Side-chain swaps in a minibinder against a phospholipid transport system transporter-binding protein

The starting design was an 83-residue helical minibinder, modelled against a phospholipid transport system transporter-binding protein from an unclassified Candidatus Kentron. All structures were computed, and each statement about binding is a prediction drawn from a modelled interface, not a measurement.

Target sequence: MTETVANADLRAAGQGKFSLSGELTFASVPYLWRKGKYPFPDADRVALDLGEVTHSDSAGLALMLEWLRQSRIRSAALEFRNVPKQMLSLARTAGIDSLLRPSEPRINHPPMRKS

Starting binder sequence: SEEAYREIVRLDKELRELVEKGAPEEKIREVKKKIKKALQSLGGRYVKDFEEAAKDLGIPVSENTLVVFAVFYAVQFLAELQQ

Modelled complex:
């Protein structure tokens, strides 16, 4: 019996890396959610690749924000990679797109300008 | 209470379609206000939880961010019903 009634899947890809695929919608996200509020292991860093996400609605954004919130509660660094342009557009409309972008010092924080 | 969560889902679909079609900001804001009203009908506890989540994430409490948190609580509710 498969767990694909909702068209979305989370897979481990080794060494704290995970991949999320399929459609992140009100139909699929509750199934991901019911496995627990935070599906990642107790690791200092987790990288989540969203490049195989084909479509998302606001439920997908909500899932990413909850996982990010939970990672901060656990003092873990959750980083999103390859966020689809569709998800970024939705996030921008909601004013949260900065939370989905990777934090890179040479893009946002030049090291020599800390003060 | 189920009716409010399902209303939030319907309104979010309308909002997403309006945004994708480039609808006027006033129509988008009207839908955001309906979502806020539906969330408030669930009681003050969810508003307080939303404020705490926004604080945890370091983002402002605004009508823009309220929509995302309304969806978050609707998804959480639906997931708990399926247990």
């Amino acid at each position: 019996m498969t767990e694909t009634v909702a068209n979305a899947d989370l897979r481990a890809a080794g060494q704290g890396k995970f991949s999320l695929s399929g459609e992140l919608t009100f139909a699929s996200v509750p199934y991901l959610w019911r496995k627990g509020k935070y599906p990642f292991p107790d690791a200092d860093r987790v990288a989540l690749d969203l490049g195989e996400v084909t479509h998302s609605d606001s439920a997908g954004l909500a899932l990413m924000l909850e996982w990010l919130r939970q990672s901060r509660i656990r003092s873990a660094a959750l980083e999103f990679r390859n966020v689809p342009k569709q998800m970024l557009s939705l996030a921008r409309t909601a004013g949260i797109d900065s939370l989905l972008r990777p934090s890179e010092p040479r893009i946002n924080h030049p090291p020599m300008r800390k003060s | 209470s189920e009716e409010a969560y399902r209303e939030i889902v319907r309104l979010d679909k309308e909002l997403r379609e309006l945004v994708e079609k480039g609808a006027p900001e006033e129509k988008i804001r009207e839908v955001k206000k309906k979502i806020k009203k539906a969330l408030q009908s669930l009681g003050g506890r969810y508003v307080k939880d939303f404020e705490e989540a926004a604080k945890d994430l370091g983002i402002p409490v605004s009508e823009n961010t309220l929509v995302v948190f309304a969806v978050f609580y609707a998804v959480q509710f639906l997931a708990e019903l399926q247990q």

The binder's first helix lay along the target's Phe26, Asp57, Ser58, Leu90 and Thr93. Its fourth helix crossed a largely nonpolar surface that included target Phe26, Val29, Pro30, Trp33, Ala59, Ala62 and Leu65. The end of its third helix and the following loop met target Leu68, Arg69, Arg72 and Leu99. Each variant was made from, and compared with, the best design so far, called the baseline. Swaps always name binder residues.

(1) Ile59Val, set against the baseline, was predicted to be about equivalent. Both side chains touched target Leu99 from the loop after the third helix, so the extra carbon of isoleucine appeared dispensable. The starting design remained the baseline.

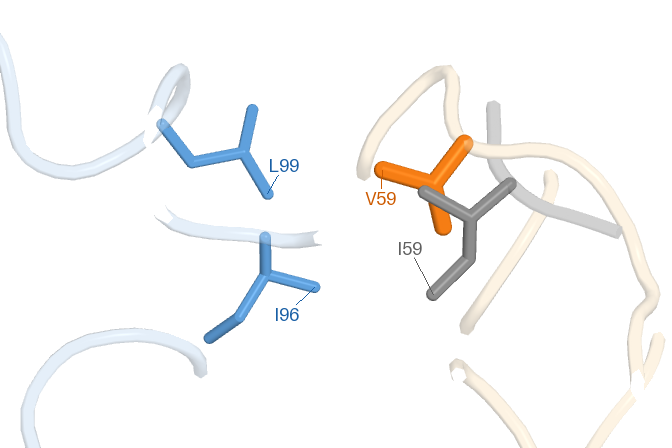
Ile59Val beside target Ile96 and Leu99, with the old side chain in gray, the new one in orange and target residues in blue. Each close-up shows one of several predicted models, with close polar atoms joined by dashes; the discussion ignores those that don't recur across predictions.

(2) The binder with Arg16Asp was predicted to outbind the baseline, and replaced it. This first-helix position stayed against target Asp57 and Leu90, now bringing like charges together, so local charge did not explain the gain. The shorter side chain may have allowed a closer fit, since binder Val19 reached target Leu90 and binder Lys32 hydrogen-bonded to the backbone of target Thr93.

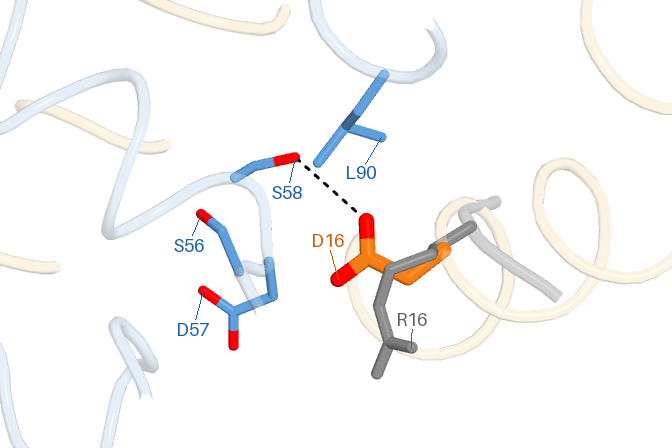
Arg16Asp with target Ser56, Asp57, Ser58 and Leu90.

(3) Swapped into the baseline, Leu57Asp/Val71His/Gln76Phe greatly impaired predicted binding and was discarded. No reliable bound arrangement emerged. Previously, Leu57 had rested against target Leu65, Leu68 and Arg69, Val71 against target Phe26, Ser58 and Ala59, and Gln76 had hydrogen-bonded to target Trp33. Placing polar groups at two nonpolar contacts was a plausible cause, although the swaps could not be separated.

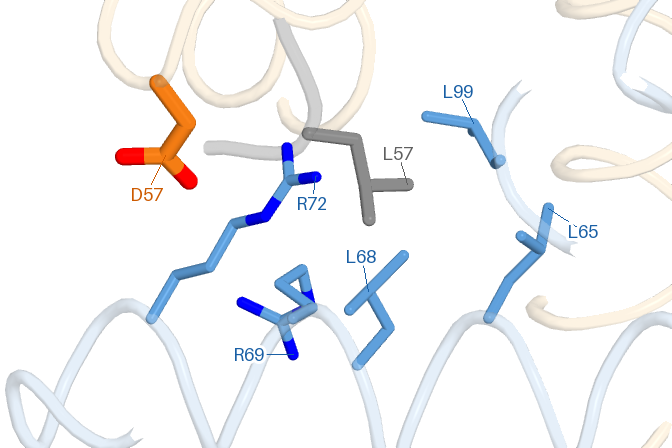
Leu57Asp, with the variant superposed on the earlier design's pose, near target Leu65, Leu68, Arg69, Arg72 and Leu99.

(4) Bearing Asp12Glu/Leu57Tyr/Ala79Leu, the binder was expected to bind far less strongly, and the baseline stood. Glu12 kept the hydrogen bond to target Ser58. Tyr57 gained one to target Glu66 but left Leu68, while Leu79 retained target Pro30 and lost Trp33. The salt bridge from binder Asp56 to target Arg69 also disappeared, suggesting that the larger side chains together disturbed the fit.

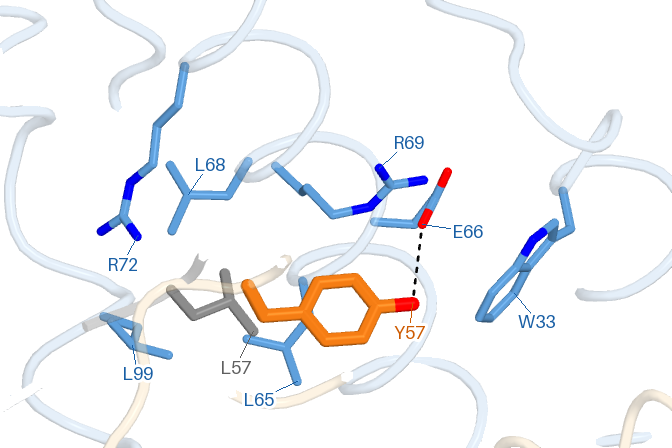
Leu57Tyr among target Trp33, Leu65, Glu66, Leu68, Arg69, Arg72 and Leu99.

(5) Ala53Asp was about level with the baseline in predicted binding and was not kept. The third-helix alanine had only grazed target Arg69, and the aspartate, despite its complementary charge, formed no lasting contact with the target.

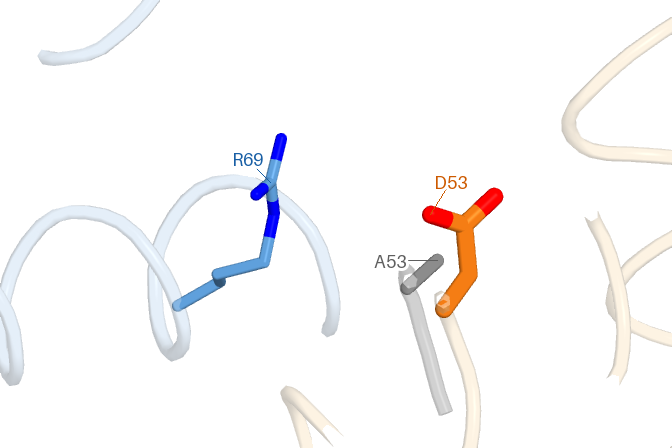
Ala53Asp near target Arg69.

(6) The binder with Lys32Tyr/Asn64Met/Gln83Asp fell far below the baseline in predicted binding and was dropped. Tyr32 preserved the hydrogen bond to the backbone of target Thr93, Met64 still met target Ala94, and the terminal residue remained marginal to target Arg34. Binder Gln76 lost its hydrogen bond to target Trp33, but the contacts did not account for so large a decline.

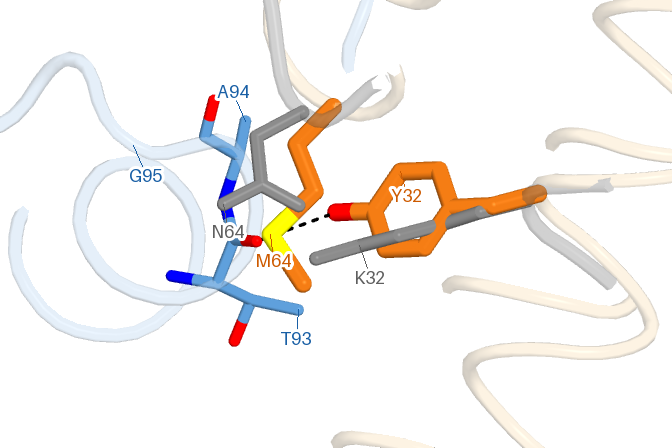
Lys32Tyr and Asn64Met beside target Thr93, Ala94 and Gly95.

(7) Introducing Val9Ile/Asn64Asp/Val71Ala boosted predicted binding, and all three swaps were carried forward. Ile9 stayed against target Phe26 and Asp64 against target Ala94, while Ala71 kept target Phe26 and Ser58 but gave up Ala59. New hydrogen bonds joined binder Asp16 to target His55, and the backbone of binder Thr65 to that of target Ala94. A smaller residue at 71 may have let the fourth helix settle, though no swap could be credited individually.

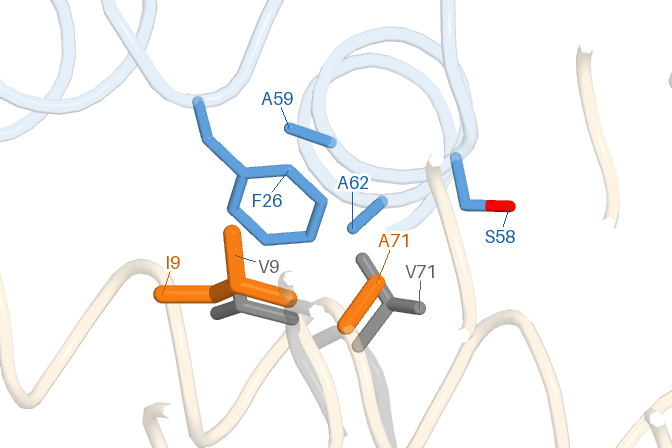
Val71Ala and Val9Ile with target Phe26, Ser58, Ala59 and Ala62.

(8) With Asp12Ser, the binder was predicted to bind more strongly and became the baseline. Asp12 had hydrogen-bonded to target Ser58 but lay close to the negative charge of target Asp57; serine touched only target Phe26. Relief of that repulsion probably outweighed the lost hydrogen bonding. Binder Asp56 also regained its salt bridge to target Arg69, lost in the preceding variant.

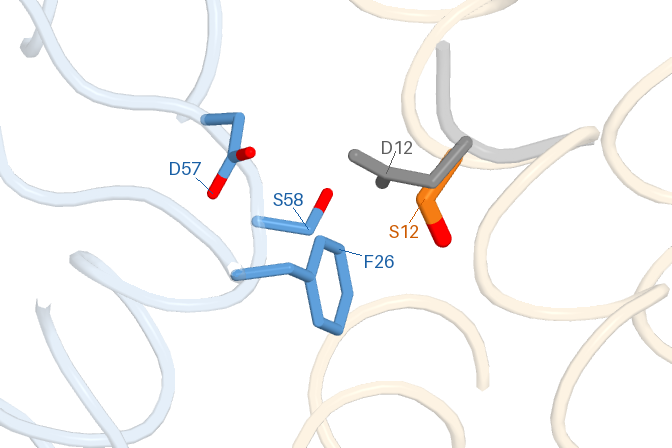
Asp12Ser beside target Phe26, Asp57 and Ser58.

(9) Ile9Met, compared with the baseline, was computed to be roughly equivalent. Either side chain lay against target Phe26, suggesting that this aromatic ring accepted branched and unbranched nonpolar partners alike. Isoleucine was retained.

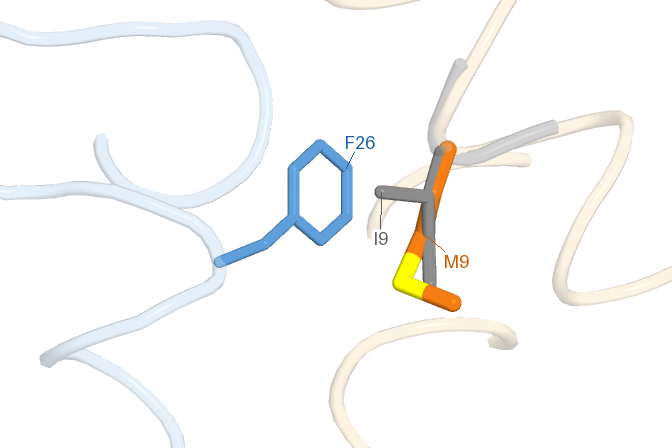
Ile9Met next to target Phe26.

(10) The binder with Tyr46Thr/Ala53Asp approximately matched the baseline in predicted binding and was not adopted. Neither new third-helix residue engaged the target consistently, and Tyr46 had not done so either. The salt bridge between binder Asp56 and target Arg69 vanished without evident cost.

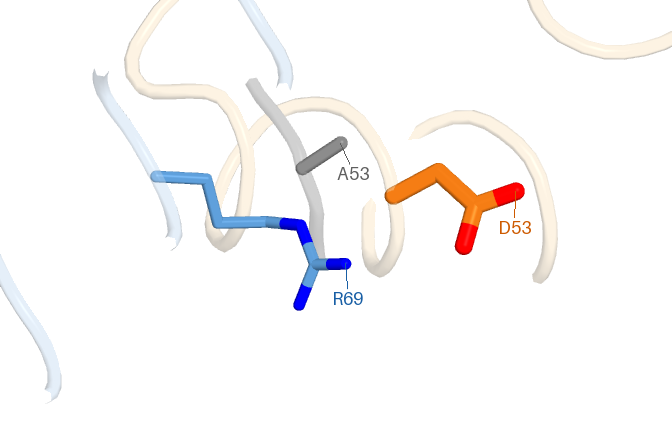
Ala53Asp and the nearby target Arg69.

(11) Placed in the baseline, Gln76Ile/Gln82Arg scarcely altered predicted binding and was set aside. Ile76 only brushed target Trp33, on which the glutamine had rested. Arg82 stayed against target Arg34, despite their like charges, but lost the backbone hydrogen bond to it and the contact with target Tyr31. Both fourth-helix positions therefore seemed tolerant.

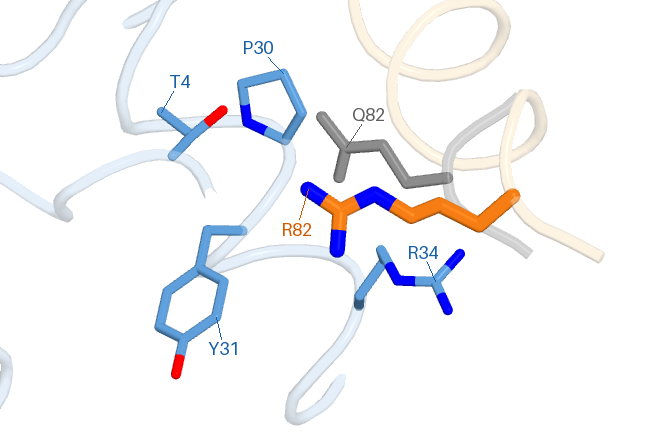
Gln82Arg with target Thr4, Pro30, Tyr31 and Arg34.

(12) Bearing Val68Met/Ala71Ile, the binder was predicted to bind less strongly, and the baseline was unchanged. Met68 added target Ala94 to the valine's partners, Leu61, Ala62, Leu65 and Ile96, while Ile71 still met target Phe26 and Ser58. However, the backbone hydrogen bond from binder Thr65 to target Ala94 was lost, as were contacts made by binder Ala74 and Val75. The added bulk may have propped the fourth helix away from the target.

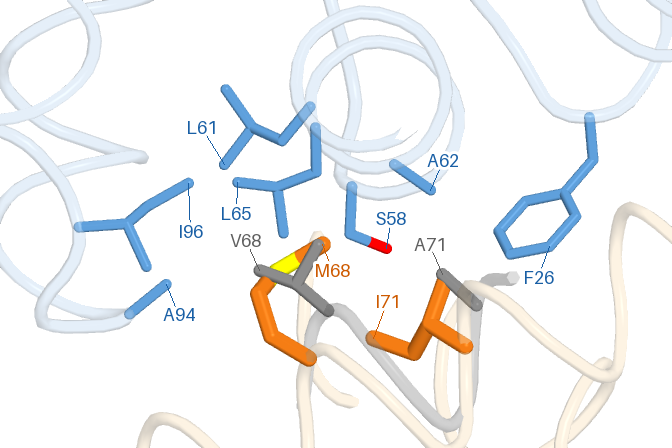
Val68Met and Ala71Ile among target Phe26, Ser58, Leu61, Ala62, Leu65, Ala94 and Ile96.

(13) Lys32Gln/Ala79Ser was weaker than the baseline in the prediction and was rejected. From the second helix, Gln32 no longer reached target Thr93, forfeiting the hydrogen bond to its backbone. Ser79 kept target Pro30 and exchanged Arg34 for Trp33, bringing a hydroxyl to a mostly nonpolar patch. Either change could have been responsible.

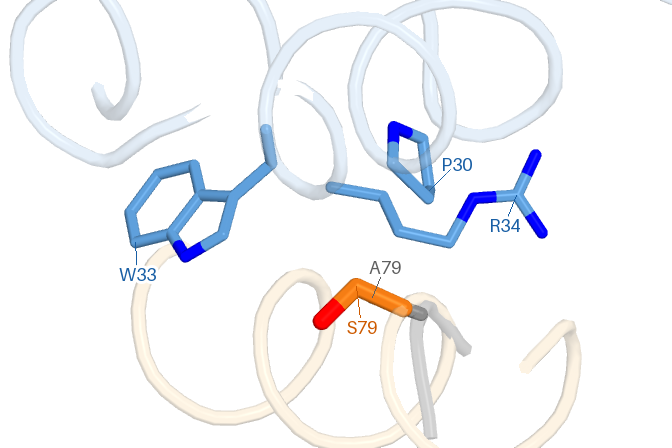
Ala79Ser beside target Pro30, Trp33 and Arg34.

(14) The binder with Gln76Asn was predicted to perform much like the baseline, which was kept. The shorter amide hydrogen-bonded to target Trp33, where glutamine had simply leaned against it, while binder Gln82 lost its backbone bond to target Arg34. The exchange brought no apparent net benefit.

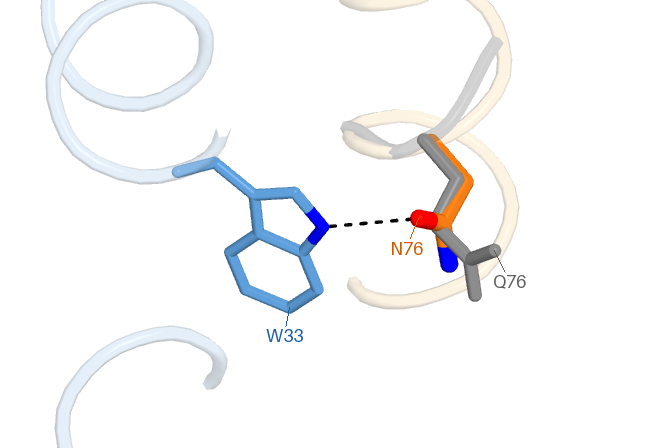
Gln76Asn next to target Trp33.

(15) Swapped into the baseline, Val75Glu/Gln82Glu severely impaired predicted binding and was discarded. Val75 had nestled among target Phe26, Val29, Pro30, Trp33 and Ala59, of which glutamate retained only Phe26. Glu82 disengaged from target Tyr31 and Arg34. The cost of burying a carboxylate in the nonpolar hollow at 75 was the likelier cause, although that swap was not tested alone.

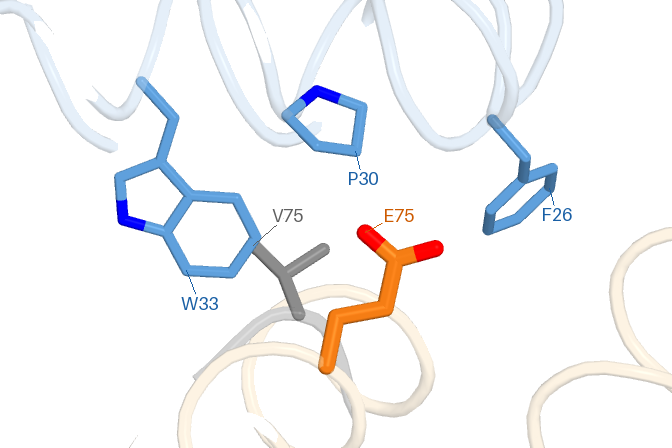
Val75Glu, with the old binder superposed on the new pose, near target Phe26, Pro30 and Trp33.

(16) Carrying Arg6Phe/Gln76Lys, the binder was expected to bind more strongly, and it became the baseline. Position 6 made no persistent target contact before or after. Lys76 lay against target Trp33, as glutamine had, and binder Phe72 gained target Ala62 while binder Val75 lost Trp33. Lysine can interact favorably with an aromatic ring, but these modest changes did not establish the source of the gain.

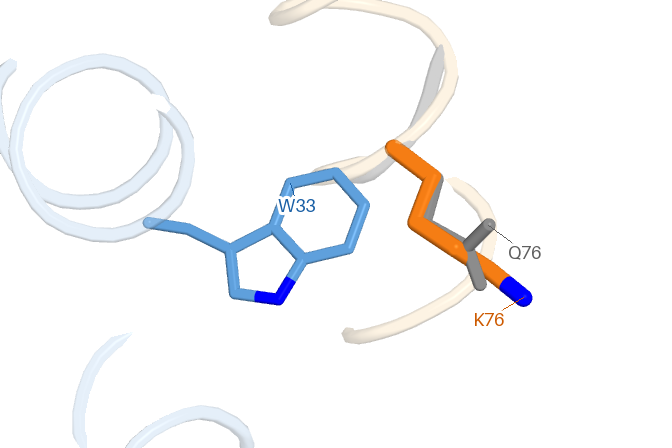
Gln76Lys beside target Trp33.

(17) Glu17Arg/Ala74Gly/Glu80Arg, relative to the baseline, was predicted to be about equivalent and was not retained. Both charge reversals fell at positions without stable target contacts. Gly74 largely withdrew from target Phe26, while binder Lys13 newly reached that ring, perhaps compensating for the missing methyl group.

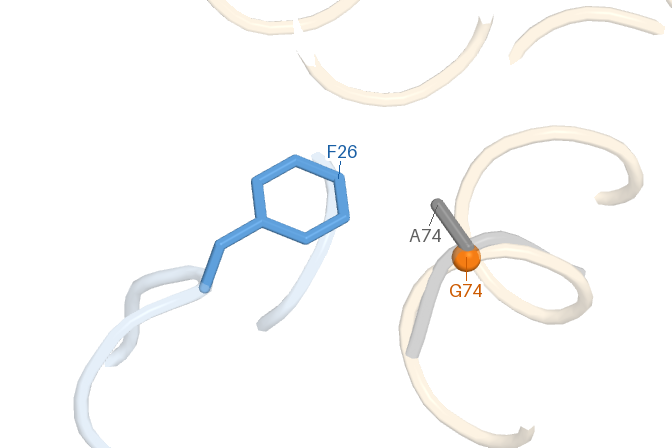
Ala74Gly near target Phe26.

(18) The binder with Val68Tyr roughly matched the baseline in predicted binding and was not adopted. Tyrosine kept target Leu65 but lost Leu61 and Ala62. A large residue was thus tolerated here, hinting that the decline with Val68Met/Ala71Ile owed more to position 71 or to the combination.

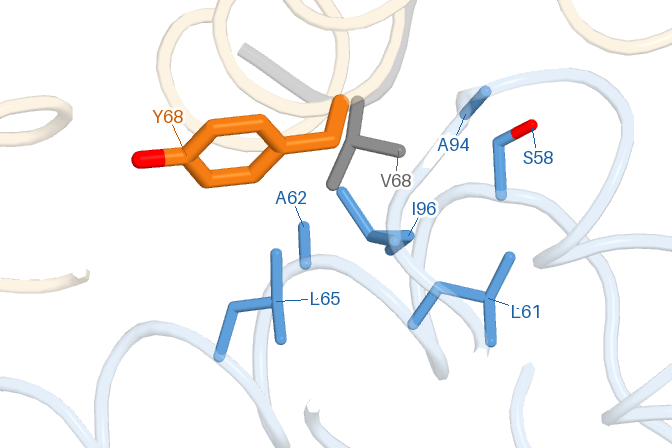
Val68Tyr among target Ser58, Leu61, Ala62, Leu65, Ala94 and Ile96.

(19) Introducing Glu20Tyr/Leu57Glu/Leu78Tyr sharply reduced predicted binding, and the baseline stood. Tyr20 lost the hydrogen bond to target His55 and the contact with Gln86, and Tyr78 kept target Pro30 but left Phe26. Glu57 touched only target Arg69, abandoning Leu65, Leu68, Leu99 and the backbone bond to Arg72. Binder Asp56 also parted from target Arg69. Loss of nonpolar packing at 57 probably contributed, as every variant replacing that leucine fared much worse, though always alongside other swaps.

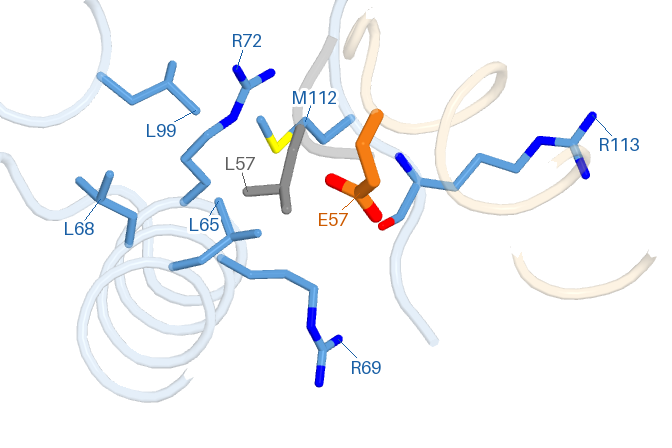
Leu57Glu with target Leu65, Leu68, Arg69, Arg72, Leu99, Met112 and Arg113.

The best design overall was variant 16, which carried Arg6Phe/Val9Ile/Asp12Ser/Arg16Asp/Asn64Asp/Val71Ala/Gln76Lys. It was predicted to bind far better than the starting design, and its interface was modelled with confidence.

Final binder sequence: SEEAYFEIIRLSKELDELVEKGAPEEKIREVKKKIKKALQSLGGRYVKDFEEAAKDLGIPVSEDTLVVFAAFYAVKFLAELQQ

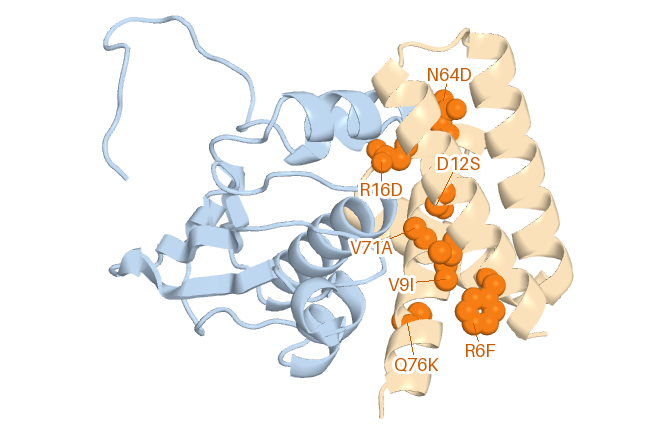
The whole final complex, with the target in pale blue, the binder in pale orange and side chains that differ from the start as orange spheres.

Taken together, the predictions favored a closely fitted nonpolar core: binder Leu57 against target Leu65, Leu68 and Leu99, binder Val75 against target Phe26, Val29, Pro30 and Ala59, and binder Phe72, which was never varied, against target Trp33 and Ala62. Around target Phe26 they favored small, uncharged serine at binder position 12 and accepted isoleucine or methionine at 9. Alanine at 71 and 79 also belonged to the preferred design, although neither position was varied alone.

At the rim, the predictions favored aspartate over arginine at binder position 16. In the final model, binder Asp16 and Glu20 hydrogen-bonded to target His55, and binder Lys32 and Thr65 to the backbone of target Thr93 and Ala94, respectively. Binder positions 53, 59, 68 and 76 allowed some latitude. The changes to avoid, inferred largely from combined swaps, were acidic residues at 12, 57 or 75, tyrosine at 57, and added bulk at 71.